Mutating a nanobody against a RepB family plasmid replication initiator protein

The target was a RepB family plasmid replication initiator protein: MVDINQLNNIFNATVASNKKPERILIGYKLYAELMKDRRFFEEVVGSAMNPSKRTYNNIKIKVTQDESQLEVKYSG

The starting nanobody, numbered sequentially along its chain, was: QLQLVESGGGLVQPGGSLRLSCEASGFPESGYFAYWYRQAPGKQRELVAFIGLDGSPRYADSVKGRFTISRDNAKNTVYLQMNSLRPEDTAIYYCVTEDFSGPENIYYWGKGTPVTVSS

Computed backbone of the complex, before any changes:
């Protein structure tokens, strides 16, 4: 089961490489599963007034049509 | 065109109950999760409840234990059962769904249904 720890590991690895995270791509099934985790839900709930502007760790989330995509994108 | 119509709002005394409905014309089988948001006068819009693909609900702390979100896929309808209502629940309530089947996410919002809780 993919969980918030995997997301945090990818995020931390990106930051450790001195890359600036810009966007988190999360497949729609994975997003729905992550919303079951209180920590993820509370961060997303607190981040925006509507779902189009939701963030995690202050980085914008894009929910994608790939079912289980999980990527942290960065600006070069 | 997908349209969302909220209903069930109204005036209720503290401690009362209301059931909001959100009916979609062509509620998408591919857009499987939904949200309820609310906006009180002078406040920012906030998430109230979320329902996931398997029907698993999540709630904002302010409504947990009092509100229940549910979905009837056969009727293309999402519900919000609101119990033990308080004056601070007064707001316009919006149903939202997200269609992620294309290259861009499309968010469908209802026009809102007002709820007033006052003695």
């Amino acid at each position: 089961m993919v969980d918030i720890n995997q997301l945090n590991n990818i995020f931390n690895a990106t930051v450790a490489s001195n890359k600036k995270p810009e966007r988190i791509l999360i497949g729609y099934k994975l997003y729905a599963e992550l919303m079951k985790d209180r920590r993820f839900f509370e961060e997303v709930v607190g981040s925006a007034m509507n779902p189009s502007k939701r963030t995690y760790n202050n980085i914008k989330i894009k929910v994608t049509q790939d079912e289980s995509q999980l990527e942290v994108k960065y600006s070069g | 065109q997908l349209q969302l119509v909220e209903s069930g709002g109204g005036l209720v005394q503290p401690g009362g109950s209301l059931r909001l409905s959100c009916e979609a014309s062509g509620f998408p089988e591919s857009g499987y999760f939904a949200y309820w948001y609310r906006q009180a006068p002078g406040k920012q819009r906030e998430l109230v409840a979320f329902i996931g693909l398997d029907g698993s609900p999540r709630y904002a702390d302010s409504v947990k234990g009092r509100f229940t979100i549910s979905r009837d896929n056969a009727k293309n309808t999402v519900y919000l059962q609101m119990n033990s209502l308080r004056p601070e629940d007064t707001a316009i309530y919006y149903c939202v769904t997200e269609d992620f089947s294309g290259p861009e996410n499309i968010y469908y919002w209802g026009k809102g249904t007002p709820v007033t809780v006052s003695s």

Every structure and binding outcome here was computed, and nothing was measured.

The first design combined Glu98→Val and Asn105→Tyr in the binder's CDR3. Glu98 had formed a salt bridge with target Arg54, and Asn105 a hydrogen bond to the backbone of target Val63. The variant was predicted to bind far less favorably than the starting nanobody, which remained the running best. It could not be placed reliably on the target, possibly because both polar anchors were gone.

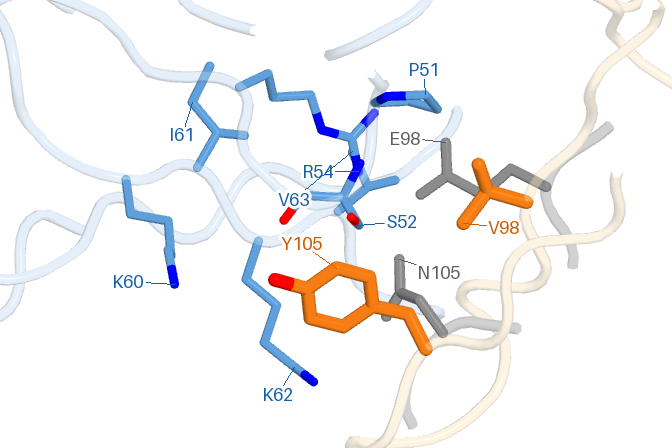
Glu98→Val and Asn105→Tyr, laid onto the earlier pose near target Arg54 and Val63, with old side chains gray, new ones orange and target residues blue. Each close-up shows one of several predicted models, with close polar atoms joined by dashes; the text follows the consensus of the predictions, so the two can differ.

Next came Ala34→Val, Ser101→Glu and Asn105→Leu. Binder Ala34 had no lasting target contact, Ser101 grazed target Gln65, and Asn105 bonded to target Val63. The set was predicted to reduce affinity and was dropped. Its binding geometry was uncertain, though a leucine side chain cannot replace asparagine's hydrogen bond.

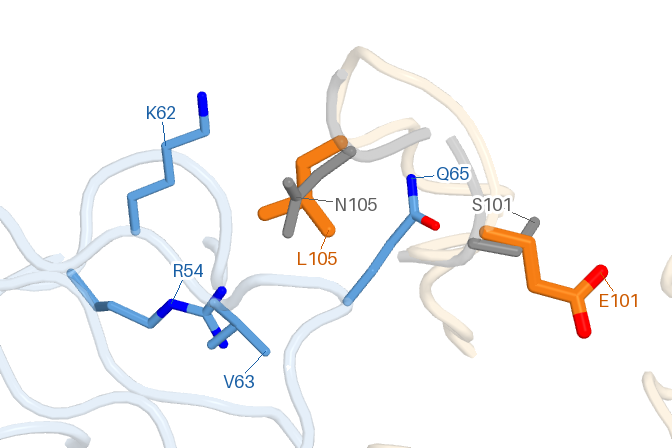
Ser101→Glu and Asn105→Leu with target Arg54, Lys62, Val63 and Gln65.

Tyr32→Val and Phe50→Lys changed a CDR1 residue with no steady partner and a CDR2 ring resting on target Met35. With both present, the modelled hold loosened sharply. No dependable arrangement emerged, perhaps because lysine brought a charge to a hydrophobic contact.

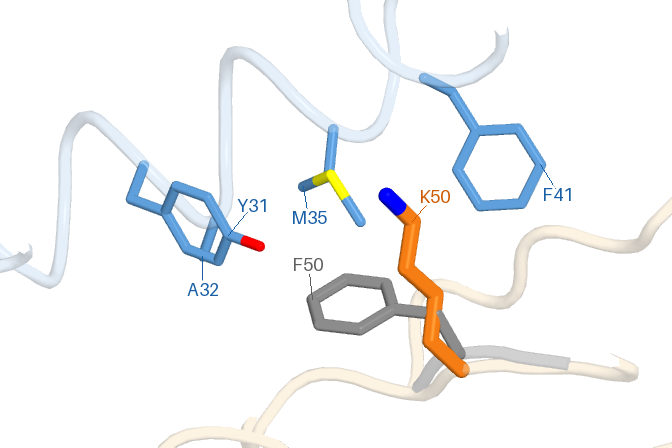
Phe50→Lys, laid onto the earlier pose beside target Tyr31, Ala32, Met35 and Phe41.

Arg58→Val was paired with Tyr107→Phe. Binder Arg58 had lain against target Lys36, Arg38 and Phe41, while Tyr107 touched target Pro51 and Ser52 and hydrogen-bonded to Arg54. This design was predicted to bind more favorably and became the running best. Val58 met target Met35, Lys36 and Phe41, Phe107 kept its neighbors without the hydrogen bond, and binder Asn105 gained a bond to target Arg54. Removing a positive charge from beside two others plausibly helped, but neither mutation was tested alone.

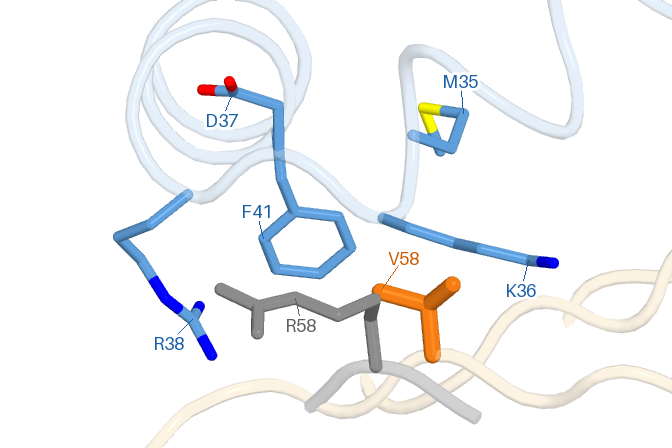
Arg58→Val among target Met35, Lys36, Arg38 and Phe41.

Pro28→Thr altered a CDR1 residue with no stable target contact. It was predicted to leave affinity about the same and was not kept. Threonine found no partner either.

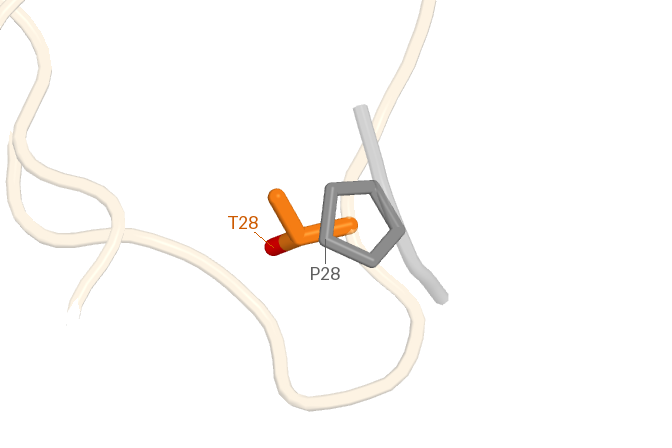
Pro28→Thr, with no target residue close enough to draw.

Ser101→Asp replaced a residue sharing a backbone hydrogen bond with target Gln65. The modelled grip stayed about level, and the running best stood. The bond survived, presumably because it did not depend on the serine side chain.

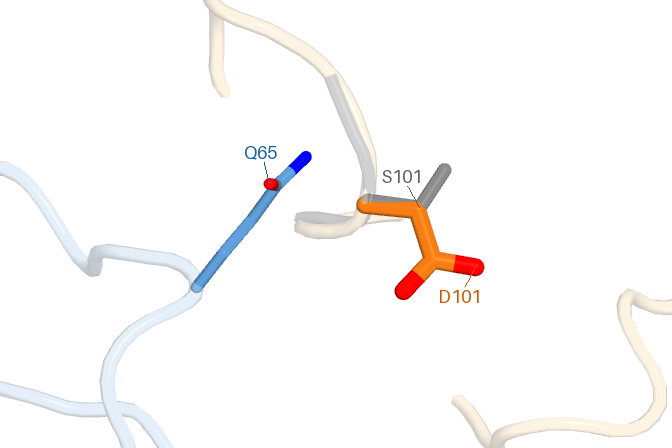
Ser101→Asp beside target Gln65.

Val58→Phe, Ser101→Ile and Gly102→Thr came together. Binder Val58 had nestled against target Met35, Lys36 and Phe41, while Ser101 bonded to target Gln65 and Gly102 brushed it. The variant's computed binding was far less favorable than that of the running best. Phe58 lost target Phe41, both new CDR3 residues lost steady contact, and binder Phe100 and Asn105 let go of target Val63 and Arg54, respectively. Added bulk at either site may have disturbed the fit.

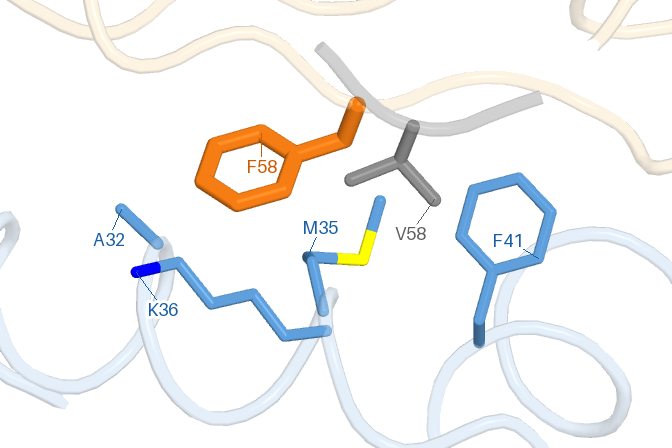
Val58→Phe with target Ala32, Met35, Lys36 and Phe41.

Pro103→Tyr changed a CDR3 residue with a backbone hydrogen bond to target Lys62. Predicted affinity hardly moved, so proline stayed. Tyrosine made the same bond, suggesting that the main chain mattered most here.

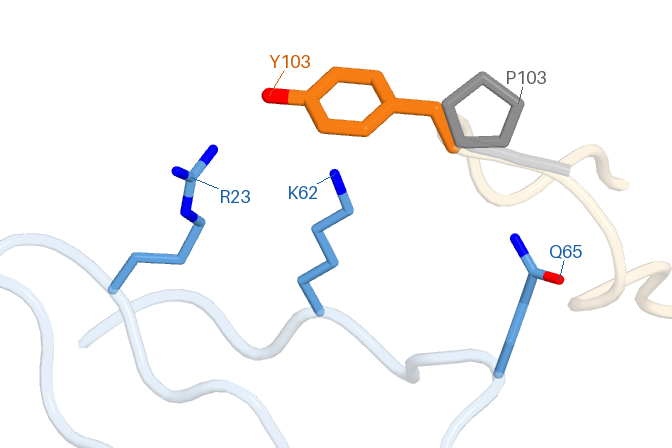
Pro103→Tyr near target Arg23, Lys62 and Gln65.

Val58→Trp and Phe100→Trp enlarged two binder residues, the first touching target Met35, Lys36 and Phe41, the second target Tyr28 and Val63. With both present, the computed hold was far looser. The complex could not be modelled with confidence, and one or both tryptophans may simply have been too large.

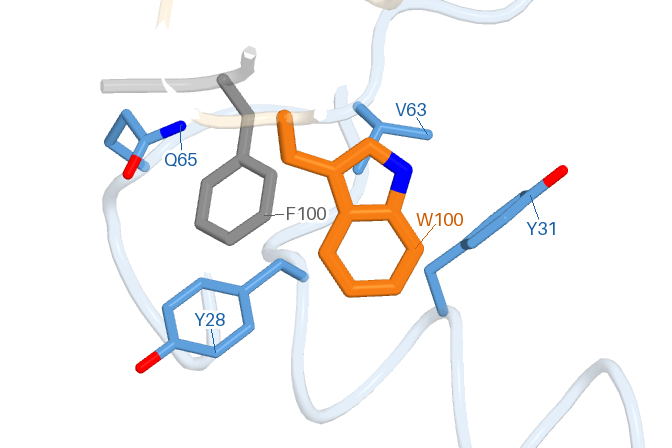
Phe100→Trp with target Tyr28, Tyr31, Val63 and Gln65.

Glu29→Ile replaced a CDR1 acid that had no regular contact with the target. From simulations of the complex, the variant was expected to bind more favorably, and it became the running best. Ile29 made no steady contact either, but binder Phe33 now reached target Val63. The loop may have settled differently, although the contacts did not establish why.

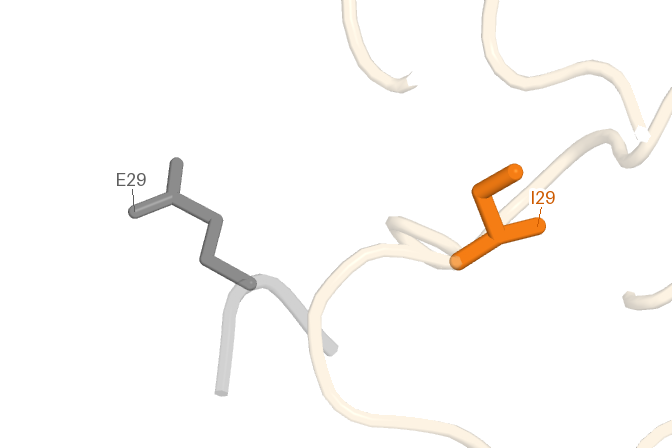
Glu29→Ile, with the old binder laid onto the new pose and no target residue near enough to draw.

Another design carried Val58→Tyr, Glu104→Trp and Asn105→Val. Binder Val58 had sat against target Met35, Lys36 and Phe41, Glu104 had no fixed partner, and Asn105 hydrogen-bonded to target Arg54 and Val63. The mutations were predicted to cut affinity severely. No trustworthy placement resulted, but the outcome echoed earlier designs with an aromatic at binder position 58 or without Asn105.

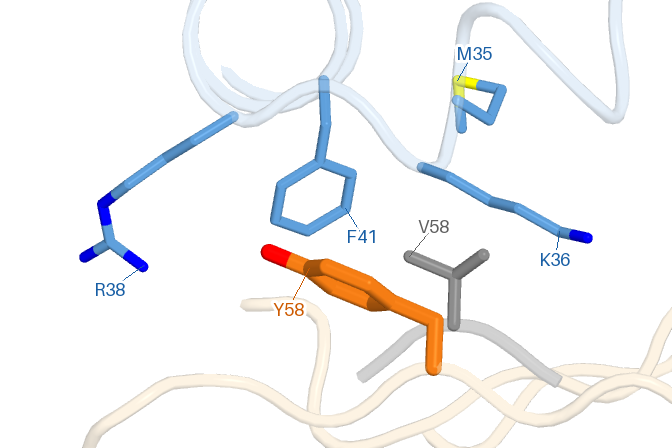
Val58→Tyr among target Met35, Lys36, Arg38 and Phe41.

Tyr35→Lys removed a binder side chain that hydrogen-bonded to target Tyr31 and Arg54. The modelled hold was roughly unchanged, and the mutation was not adopted. Lysine lost both bonds and sat near the like charge of target Arg54, so the contacts did not explain this tolerance.

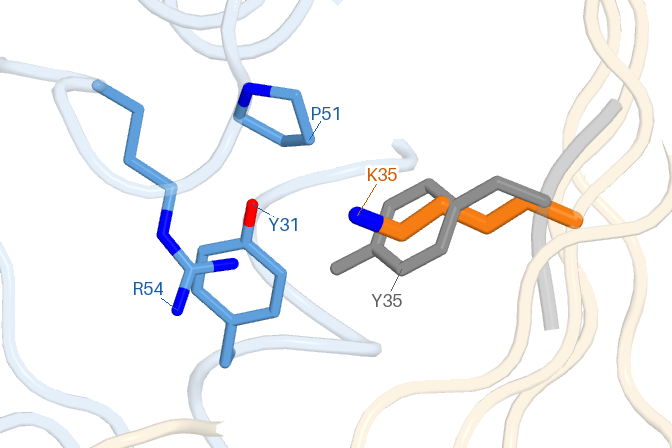
Tyr35→Lys near target Tyr31, Pro51 and Arg54.

Glu98→Leu took away the binder's salt bridge to target Arg54. The variant was predicted to bind far less favorably than the running best. Leucine touched target Val63, but the binder shifted, its Tyr35 and Asn105 lost their bonds to target Arg54, and its Phe33 left target Val63. This single mutation suggested that the salt bridge organized the surrounding contacts.

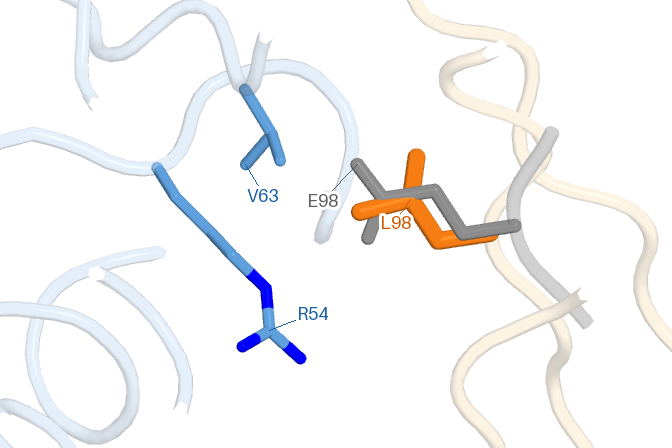
Glu98→Leu with target Arg54 and Val63.

Ser56→Asn lengthened a CDR2 residue that only skimmed target Lys36. It was predicted to make little difference to affinity and was set aside. Asparagine lay more fully against that lysine, and binder Asp54 gained a salt bridge with target Lys29, without evident benefit.

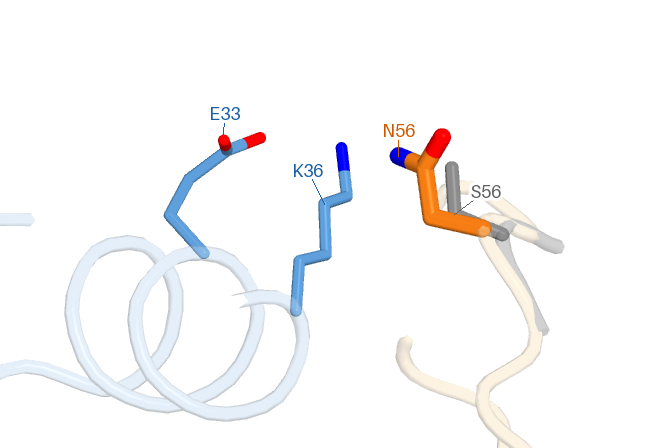
Ser56→Asn beside target Glu33 and Lys36.

Phe50→Trp came with Phe100→Leu. Binder Phe50 had covered target Tyr31, Ala32 and Met35, and binder Phe100 met target Tyr28, Val63 and Gln65. With the pair in place, the computed grip loosened. Trp50 kept the same partners, whereas Leu100 retained only target Val63, and the backbone bond to target Lys62 moved from binder Pro103 to Gly102. Lost aromatic packing at position 100 was a plausible cause, though it was not isolated.

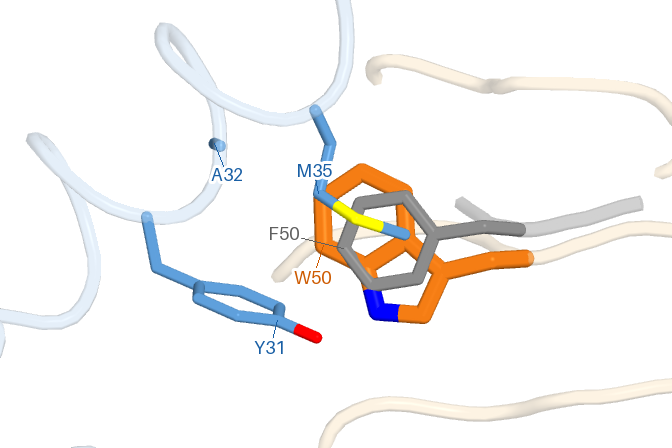
Phe50→Trp with target Tyr31, Ala32 and Met35.

Tyr59→Trp changed a CDR2 residue in faint contact with target Phe41. The variant's modelled binding was about as favorable as that of the running best, which was retained. Trp59 gained a backbone hydrogen bond with target Arg38, perhaps offset by binder Asp54 approaching the like charge of target Glu33.

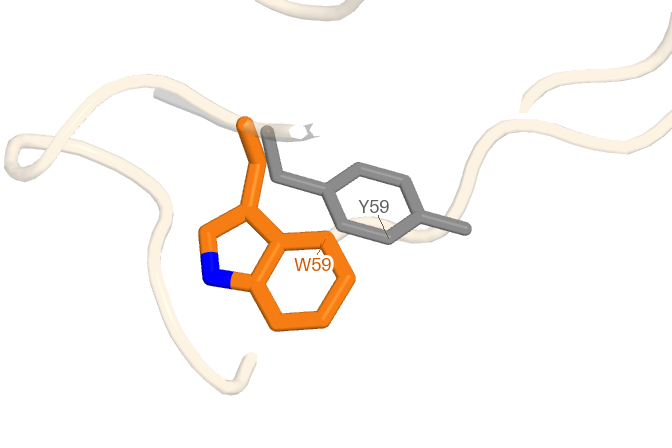
Tyr59→Trp, with no target residue close enough to draw.

Leu53→Ile, Ser101→Glu and Phe107→Tyr were combined. Binder Leu53 had touched target Tyr28, Ser101 bonded to target Gln65, and Phe107 rested on target Pro51 and Ser52. Together they were predicted to lower affinity. Ile53 kept its contact, Glu101 lost the backbone bond, and Tyr107 regained its bond to target Arg54 as binder Asn105 lost its own. Tyr107 and Asn105 may have competed for that arginine, since the reverse exchange had accompanied Tyr107→Phe.

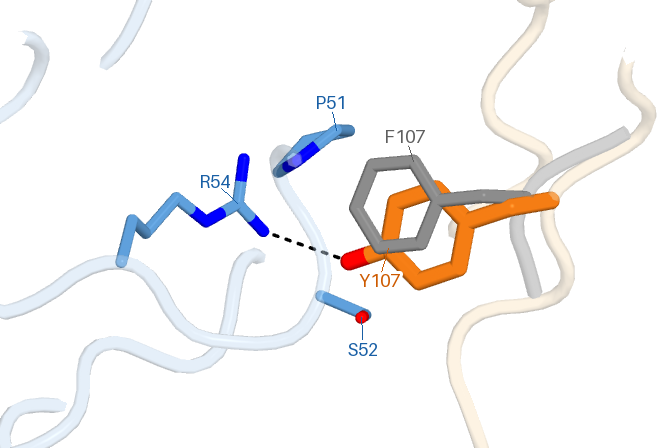
Phe107→Tyr beside target Pro51, Ser52 and Arg54.

Glu104→Asp shortened a CDR3 acid with no persistent target contact. The modelled hold stayed much the same, so glutamate remained. Aspartate likewise engaged nothing steadily and carried the same charge.

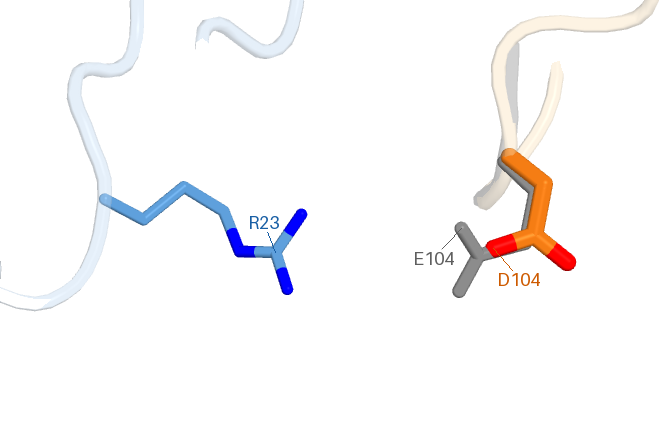
Glu104→Asp near target Arg23.

Pro28→Thr, Tyr35→Phe and Ser56→Asn were made together. Binder Pro28 had no steady partner, Tyr35 hydrogen-bonded to target Tyr31 and Arg54, and Ser56 grazed target Lys36. This design was predicted to bind more favorably and became the running best. Asn56 lay against target Lys36 and hydrogen-bonded to it, while Thr28 and Phe35 made no lasting contact. Pro28→Thr and Ser56→Asn had each looked neutral alone, so the gain could have come from Tyr35→Phe or from the combination.

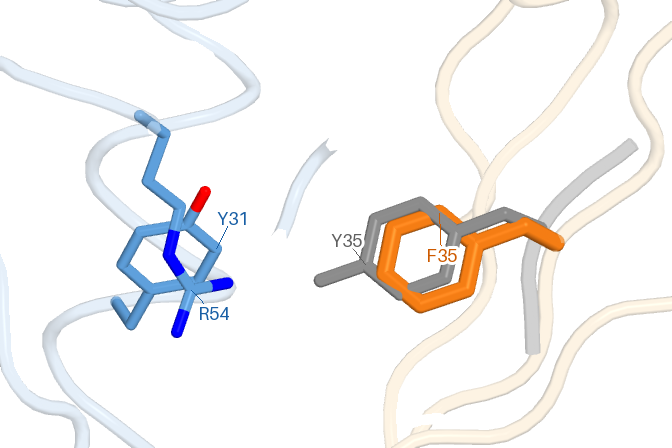
Tyr35→Phe with target Tyr31 and Arg54.

That design was the best overall, carrying Pro28→Thr, Glu29→Ile, Tyr35→Phe, Ser56→Asn, Arg58→Val and Tyr107→Phe. It was predicted to bind far better than the start, with moderate confidence in its interface. Its sequence was: QLQLVESGGGLVQPGGSLRLSCEASGFTISGYFAFWYRQAPGKQRELVAFIGLDGNPVYADSVKGRFTISRDNAKNTVYLQMNSLRPEDTAIYYCVTEDFSGPENIFYWGKGTPVTVSS

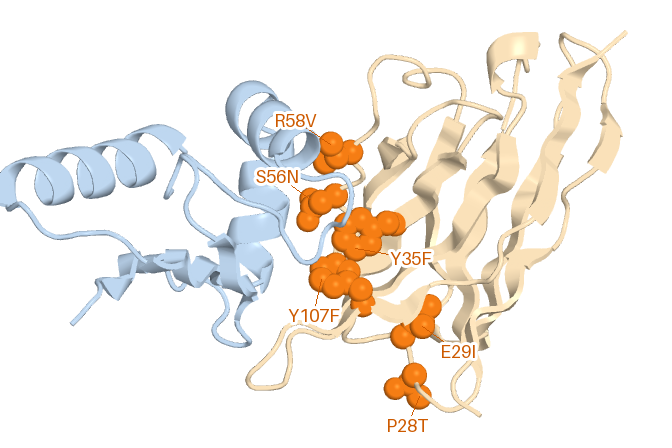
The final complex, with the target pale blue, the binder pale orange and side chains differing from the start as orange spheres.

For this target, the predictions most clearly favored glutamate at binder position 98, paired with target Arg54. They also favored Asn105 linking that arginine to the backbone of target Val63, although it was only replaced alongside other mutations. Around this polar center, the preferred designs used hydrophobic side chains: binder Phe50 and a compact Val58 on the target helix around Met35, binder Phe33 and Phe100 against target Tyr28 and Val63, and binder Phe107 on target Pro51 and Ser52. Binder Ile29 seemed to help indirectly, position 35 did not need its hydroxyl, and positions 101 and 103 tolerated mutations that preserved their backbone bonds.

The main thing the predictions disfavored was a hydrophobic replacement for binder Glu98. On the weaker evidence of combined mutations, they also argued against aromatics at binder position 58, lysine at 50, replacing Phe100 or Asn105, and changes at 101 and 102 that give up the bond to target Gln65.